# Fitting a nanobody to a DHHA1 domain surface

Let us begin with the surface that the binder covered. Our target was a DHHA1 domain-containing protein from Gammaproteobacteria, and the site ran across several strands bearing aromatic side chains, a valine and arginines. Around them lay a helical tyrosine, a proline and aspartate loop, and a run of glycines ending in a histidine.

The target sequence: MKRRLVIGGHDVPVASLPYTLTSDAGHLMAQGETFAACYWDTPDGRVFSLRSADEGLDVSEIAKQYGGGGHRNASGFRVPFGHELTK

The starting nanobody, 120 residues long: QVQLQESGGGLVQAGGSLRLSCAASGSTTFLFRMGWYRQAPGKEREFVAGIDMFGFTKYADSVKGRFTISRDNDTVYLQMNSLKPEDTAVYYCAADDGFGSLDSGDYKYWGQGTQVTVSS

In silico complex, binder last:
Amino acid sequence: MKRRLVIGGHDVPVASLPYTLTSDAGHLMAQGETFAACYWDTPDGRVFSLRSADEGLDVSEIAKQYGGGGHRNASGFRVPFGHELTK
Amino acid sequence: QVQLQESGGGLVQAGGSLRLSCAASGSTTFLFRMGWYRQAPGKEREFVAGIDMFGFTKYADSVKGRFTISRDNDTVYLQMNSLKPEDTAVYYCAADDGFGSLDSGDYKYWGQGTQVTVSS
């Protein structure tokens, strides 16, 4: 069973993973979804890595809603601790 | 605080190659963007190449096809082939802990620079 969060108004699968694992895991988790998210924590907050398949959403548009950015199929953002996505 | 240290500069004949390296140290901050800029005497600093945390790259038109940027953890490299006298400049490593365009020039951390001189 995958853990899920609402990100940018979309209910998506989410996993806590080290950065080095997020590309492969994010692509796998995004199969059949609008997109998927992986996150890890830094001293400055929680960083989310978003991945979508070509048939999924443009995750750069999702990431921009949180002050981030990137590319259609790979984007990210950082939120400070205390943000709803960190609870 | 992030410290950036460039190496690999020097004097080379036109048509030759050099490889620049830049190591980032002294910080737990995740670096989302790393890149290279250069400044020739009497000119403004200009973008050369950038790479992001997802492996996407961007190049200035003047170096495209000749220069290759790559990244291994917190070390960024610039392979410079087919060098021309016009490539003579001080090359600066740049890195940033936020999102942005690779060529925007708003990088937070900058190295001291390494001289590249291409003789004709």

Nothing here comes from experiment: every structure and every outcome was computed. Residues are numbered sequentially along each chain, without an antibody numbering scheme.

At the start, the binder's CDR1 set Phe30 against target Tyr19 and Trp40, and Phe32 against target Val47 and Arg78. CDR2 gathered around the target's His71, while CDR3 laid Phe99 by the glycines. A script chose replacements in the binder, and each variant was built on and compared with the best design so far, which we will call the reference.

## 1. T29F, F32H and G98S

The first variant combined T29F, F32H and G98S, and it was inferior to the start by the score. In CDR1, Phe29 took over from Thr28 against target Pro43, but His32 failed to keep the packing of Phe32 on target Val47 and Arg78. Position 98 in CDR3 stayed out of steady contact. The more polar histidine may have been a poor match for that patch.

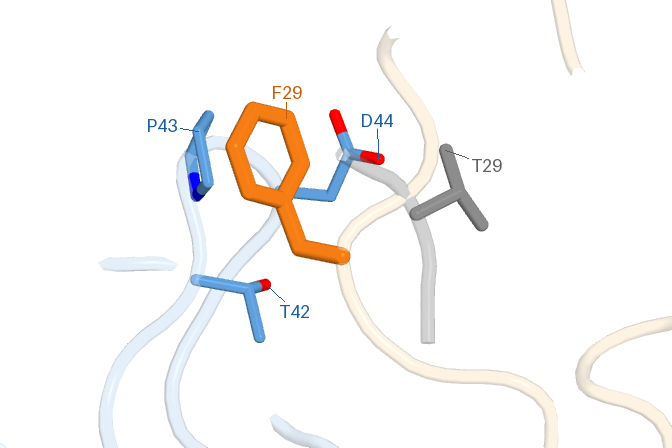
T29F beside target Thr42, Pro43 and Asp44, with the old side chain gray, the new one orange and the target's residues blue. Dashes in these pictures mark polar contacts in a single prediction; the description keeps to bonds found in a majority of the models.

## 2. D52N and F56Y

Making D52N and F56Y in CDR2 brought a predicted loss. Asn52 still hydrogen-bonded to target His71, and Tyr56 still rested against it. The cost may have arisen elsewhere: although other contacts formed, binder Phe54 left target His71, binder Phe32 left target Arg78, and binder Met53 lost its backbone hydrogen bond to target Tyr19.

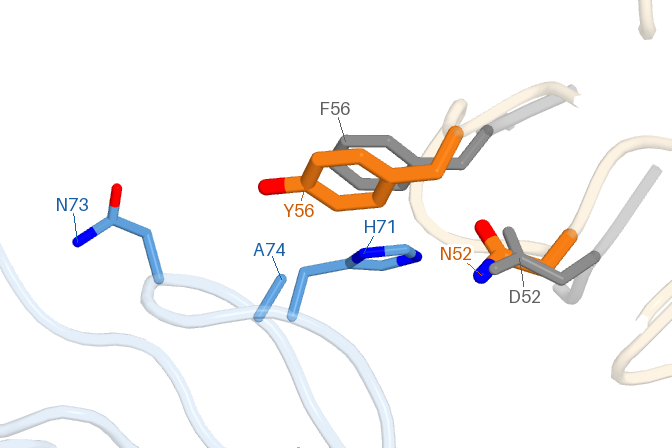
D52N and F56Y near target His71, Asn73 and Ala74.

## 3. F54W, G98A and F99I

Together, F54W, G98A and F99I were predicted to be very harmful. Binder Phe54 had fitted among target Arg51, His71, Ala74 and Ser75, and binder Phe99 had covered target Gly68, Gly69, Gly76 and Phe77. The variant could not be placed reliably, so crowding by tryptophan or the loss of a flat ring at 99 can only be conjectured.

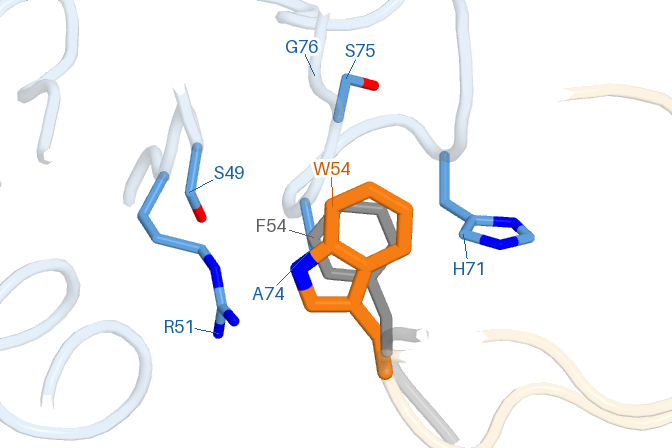
F54W laid onto the reference pose, among target Arg51, His71, Ala74 and Ser75.

## 4. F54L and F56L

With F54L and F56L, the nanobody was expected to be a much weaker binder. Both CDR2 rings had leaned on target His71, and without them no dependable binding arrangement emerged. Leucine is hydrophobic but has no flat face, which suggests that greasiness alone was not enough here.

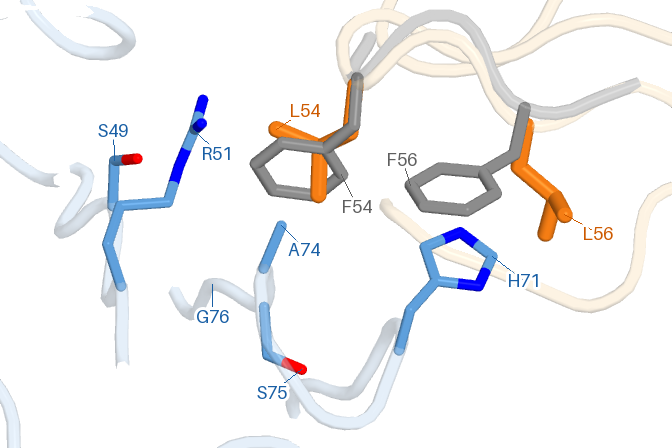
F54L and F56L superimposed on the reference pose, near target Arg51, His71 and Ala74.

## 5. F56L and F99L

Pairing F56L with F99L gave a large predicted loss. This removed the binder's ring at 56, beside target His71, and its ring over the target's glycines, leaving the complex uncertain. Keeping binder Phe54 was evidently insufficient, though we cannot divide the blame between the leucines.

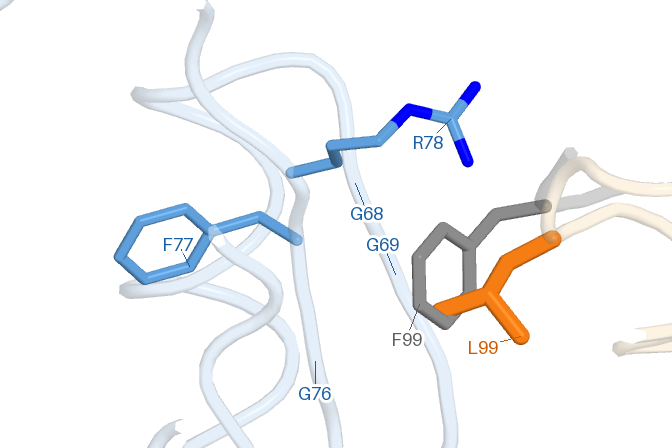
F99L laid onto the reference pose, beside target Gly68, Gly69, Gly76 and Phe77.

## 6. F30Y and D52S

The variant carrying F30Y and D52S was far inferior by the score. Binder Phe30 had nestled against target Tyr19 and Trp40, and binder Asp52 had hydrogen-bonded to target His71. No trustworthy placement was found. Perhaps the added hydroxyl was awkward to bury, or serine was too short to reach the histidine.

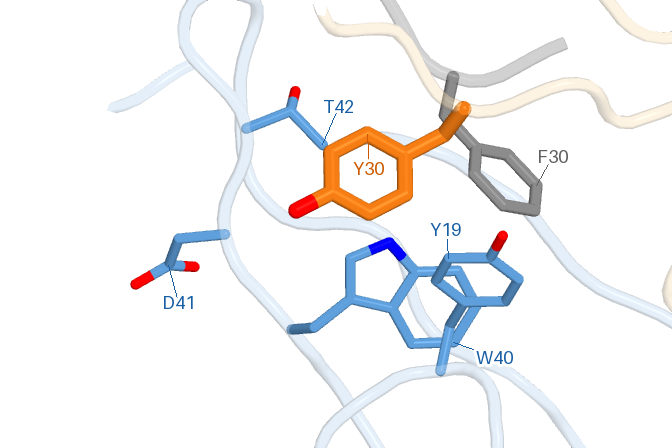
F30Y next to target Tyr19, Trp40 and Thr42.

## 7. F32I and F54Q

Next came F32I and F54Q, predicted to be strongly harmful. The binder gave up the rings facing target Val47 and Arg78 in one place and target Arg51 and His71 in another, and its position became unclear. Aromatic faces can lie well along arginine side chains, a fit that these replacements may not have reproduced.

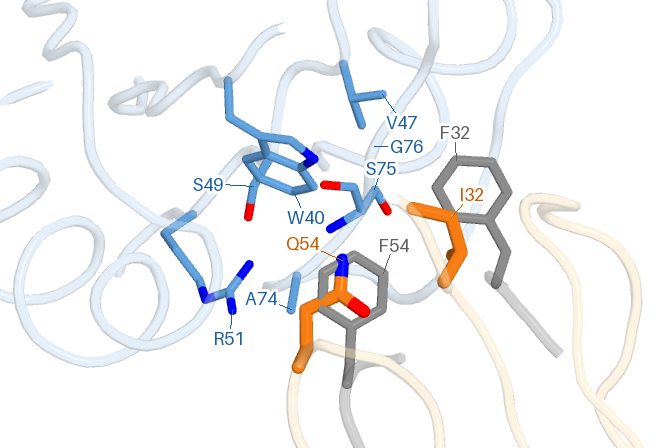
F32I and F54Q with target Val47, Ser49, Arg51 and Ala74.

## 8. M53L and F56N

M53L with F56N produced a predicted loss. In CDR2, Leu53 kept the packing on target Tyr19 and Trp40 but lost the backbone hydrogen bond to that tyrosine. Asn56 stayed against target His71 and added a hydrogen bond to the backbone of target Ala74. That bond apparently did not compensate, since binder Asp52 also lost its bond to target His71 and binder Phe54 shifted off target Arg51.

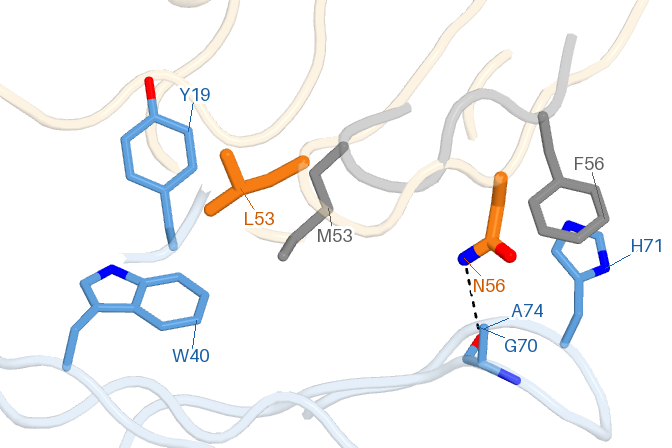
M53L and F56N with target Tyr19, Trp40, His71 and Ala74.

## 9. F56I and D106N

After F56I and D106N, a much weaker binder was expected. Binder Phe56 had lain against target His71, whereas Asp106 in CDR3 had no lasting target contact. The variant's own contacts could not be established. Position 56 is the likelier cause, although removing a charge could have affected CDR3 indirectly.

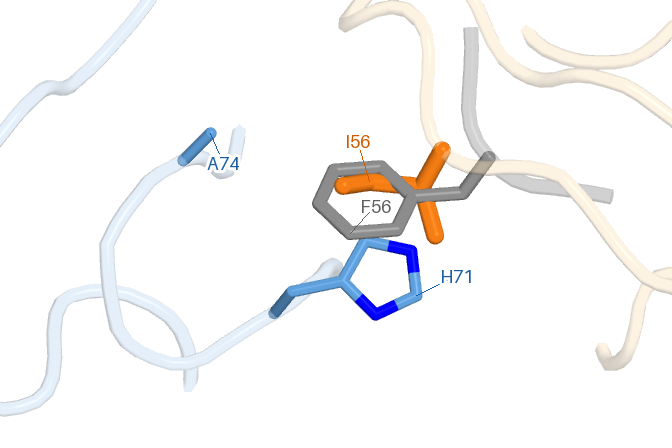
F56I beside target His71 and Ala74.

## 10. T28I, G98S and F99W

The combination of T28I, G98S and F99W was superior by the score and became the reference. Binder Trp99 lay along target Gly68, Gly69 and Gly70, giving up the phenylalanine's contacts with target Gly76 and Phe77. Binder Phe32 picked up target Phe77, and binder Phe30 reached target Val47.

Glycines leave their backbone exposed, so a broad indole ring plausibly suits them. Binder Ile28 only grazed target Pro43, where threonine had packed, and binder Ser98 just brushed target Arg78. Tryptophan is thus an attractive explanation, but all three replacements arrived together and all were carried forward.

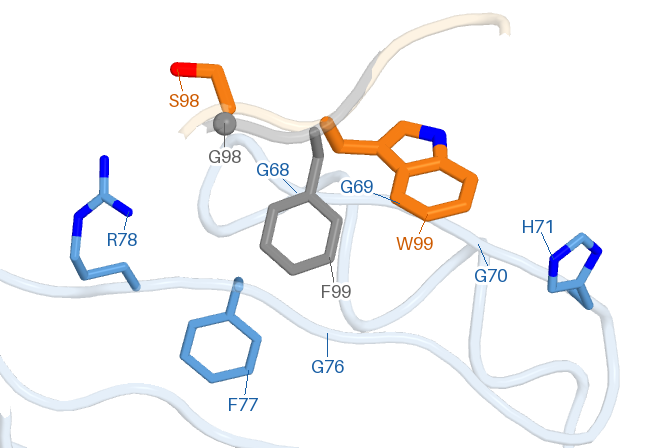
F99W and G98S with target Gly68, Gly69, Gly70 and Arg78.

## 11. I28V, F32L and F56Q

Against the new reference, I28V, F32L and F56Q brought a large predicted loss. Binder Ile28 had been marginal, but binder Phe32 had spanned target Val47, Phe77 and Arg78, and binder Phe56 had met target His71. The variant had no well-defined place on the target, possibly because those rings were gone.

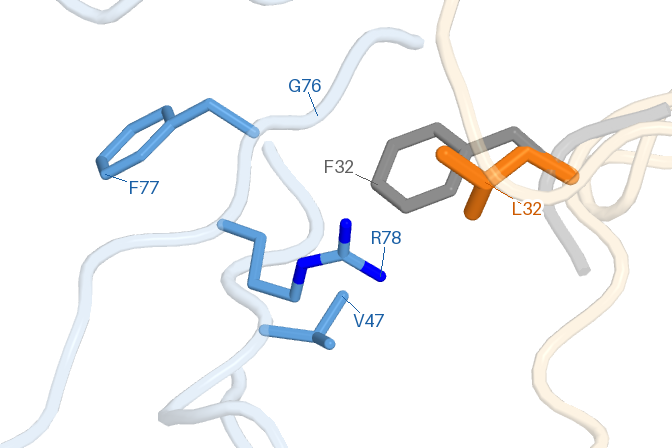
F32L among target Val47, Gly76, Phe77 and Arg78.

## 12. I28S, F56R and W99F

I28S, F56R and W99F left the design far inferior by the score. Binder Ser28 lost touch with target Pro43, while binder Arg56 still lay against target His71. The restored Phe99 sat on target Gly76 and Phe77, away from the glycine loop, and binder Phe32 lost target Val47 and Phe77. Binder Thr29 also lost the hydrogen bond to target Asp44 that it made in the reference. The damage seems to have been spread across loops.

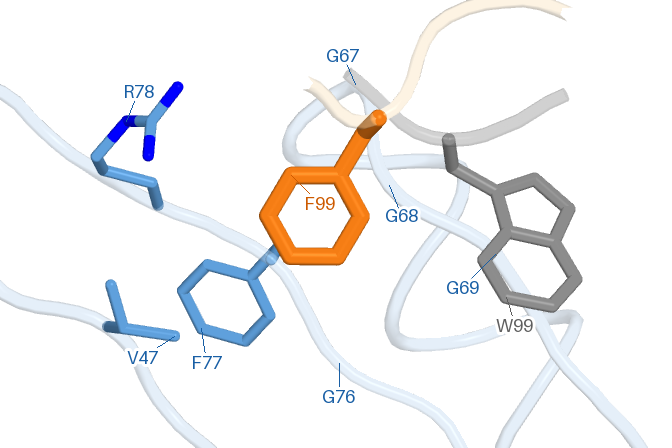
W99F with target Gly68, Gly69, Gly76 and Phe77.

## 13. F30M, F32M and D52H

Introducing F30M, F32M and D52H was predicted to be very harmful. The CDR1 rings had covered target Tyr19, Trp40, Val47, Phe77 and Arg78, and binder Asp52 had bonded to target His71. No credible complex was obtained. Flexible methionines may have been poor substitutes for rigid rings, and histidine may have disrupted the hydrogen bond.

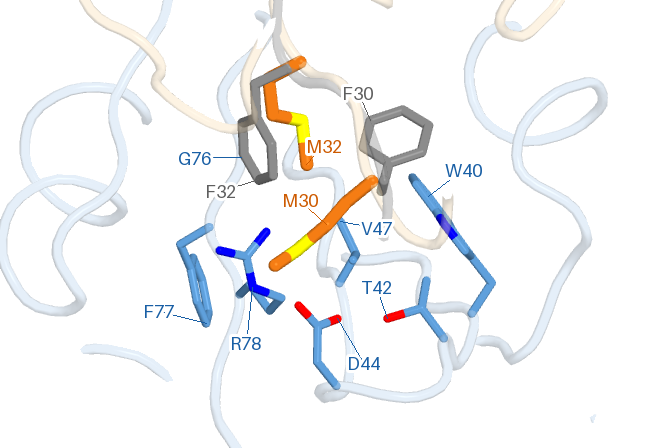
F30M and F32M overlaid on the reference pose, near target Trp40, Val47, Phe77 and Arg78.

## 14. T29R, F30I and F54T

A large predicted loss followed T29R, F30I and F54T. Binder Thr29 had hydrogen-bonded to target Asp44, and arginine might in principle pair with that acid, but the placement was too uncertain to tell. Any benefit was presumably outweighed by putting smaller, branched side chains where rings had met target Trp40 and Arg51.

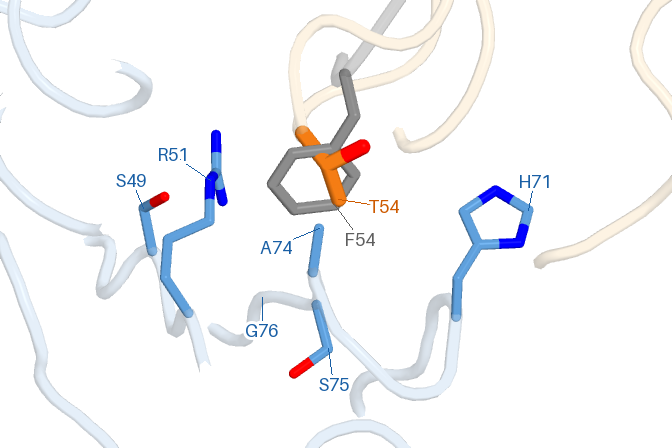
F54T among target Arg51, His71, Ala74 and Ser75.

## 15. S98G, W99F and S101P

The CDR3 replacements S98G, W99F and S101P were predicted to be harmful. Binder Phe99 kept target Gly68 and Gly69 but exchanged target Gly70 for Gly76, and binder Gly98 lost the light touch on target Arg78. Binder position 101 had no steady partner before or after. This fits a preference for tryptophan at 99, though glycine and proline could also have altered the loop's flexibility.

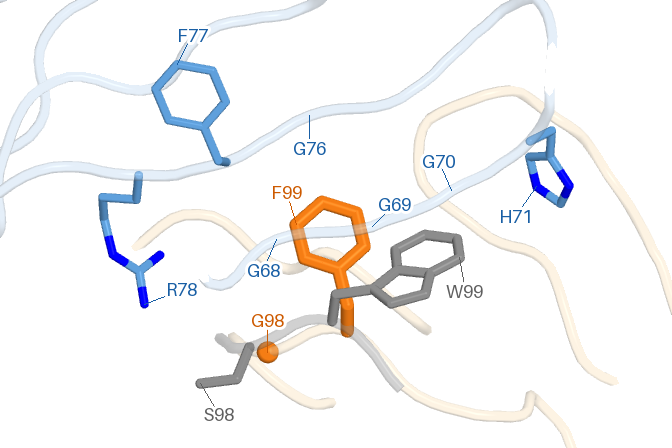
W99F and S98G beside target Gly68, Gly69, Gly70 and Arg78.

## 16. F30I and F56V

The variant with F30I and F56V was expected to be a far weaker binder. The original rings had met target Tyr19, Trp40 and Val47 from CDR1 and target His71 from CDR2. The new interface could not be resolved with confidence, and compact, branched side chains may have lacked the necessary reach.

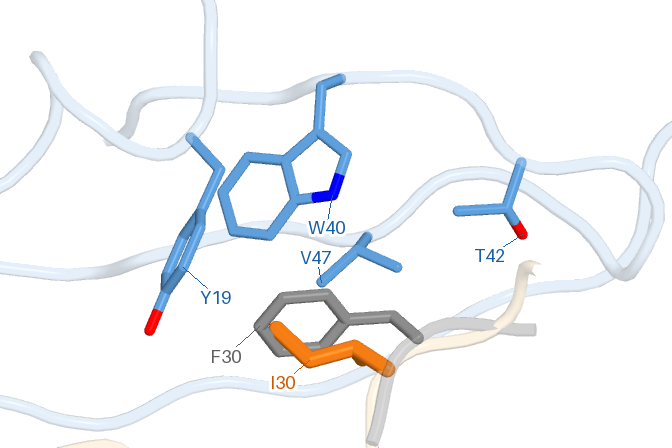
F30I with target Tyr19, Trp40, Thr42 and Val47.

## 17. F30T, F54T and W99Y

Combining F30T, F54T and W99Y gave a design far inferior by the score. Small polar threonines replaced the rings facing target Trp40 and Arg51, and the ring over the glycine loop shrank. With so much packing probably lost and no reliable pose, we learn little about tyrosine at 99 itself.

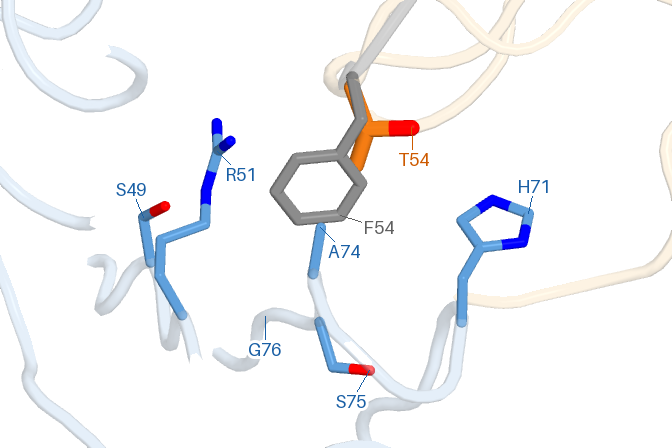
F54T laid onto the reference pose, near target Arg51, His71, Ala74 and Ser75.

## 18. L31F and D97N

L31F and D97N yielded a predicted gain, and both were kept. In CDR3, Asp97 had sat close to target Asp44, one negative charge beside another. Neutral Asn97 hydrogen-bonded to that aspartate and preserved the backbone hydrogen bond to target Arg78.

Relief of repulsion is the natural inference. Still, although position 31 in CDR1 made no steady target contact in either form, neighbouring Phe32 gained contact with target Gly76, so L31F may have helped indirectly.

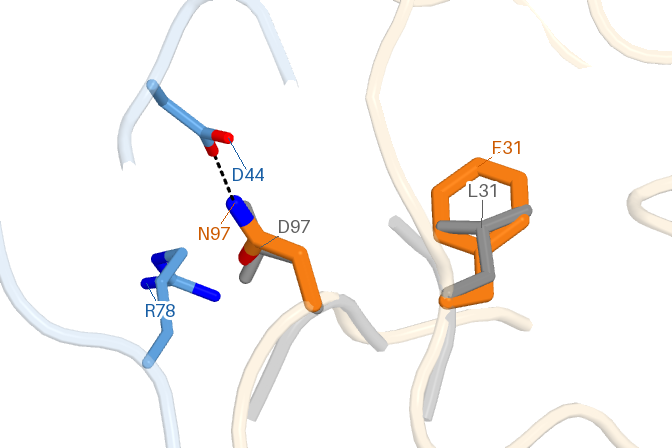
D97N and L31F with target Asp44 and Arg78.

## What this target wants from a binder

The best design was variant 18, carrying T28I, L31F, D97N, G98S and F99W. It was far superior to the start by the score, and its interface was predicted with confidence.

Its sequence: QVQLQESGGGLVQAGGSLRLSCAASGSITFFFRMGWYRQAPGKEREFVAGIDMFGFTKYADSVKGRFTISRDNDTVYLQMNSLKPEDTAVYYCAADNSWGSLDSGDYKYWGQGTQVTVSS

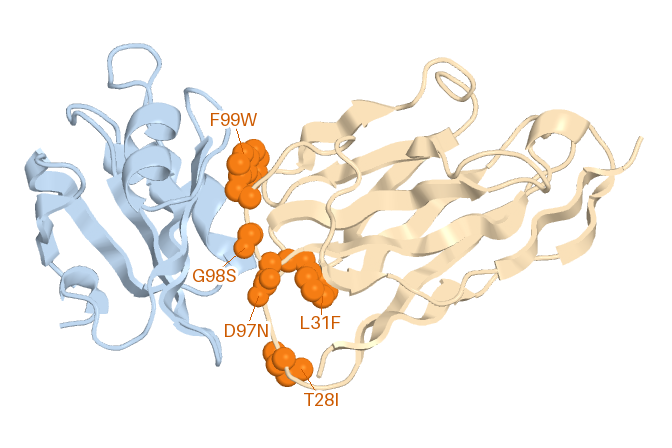
The whole final complex, with the target pale blue, the binder pale orange and the side chains that differ from the start as orange spheres.

No replacement was tested alone, so the lessons rest on patterns. Above all, the predictions favored aromatic side chains on the binder: Phe30 against target Tyr19, Trp40 and Val47; Phe32 across target Val47, Gly76, Phe77 and Arg78; Phe54 and Phe56 around target His71; and Trp99 along the glycine loop.

Around those rings they favored hydrogen bonds, from binder Asp52 to target His71, from binder Thr29 and a neutral Asn97 to target Asp44, and through backbone between binder Met53 and target Tyr19. At the edge, binder Ile28 ended up resting on target Pro43.

They disfavored every variant that replaced phenylalanine at binder position 30, 32, 54 or 56, always heavily when 30 or 54 was involved, and every variant that replaced binder Asp52. They also leaned against a side chain smaller than tryptophan at 99 and an acid at 97. Binder Asp97 gained a salt bridge to target Arg78 in variants 1, 2 and 12, yet all were predicted losses, which suggests that a new polar contact counts for little here if the aromatic packing is disturbed.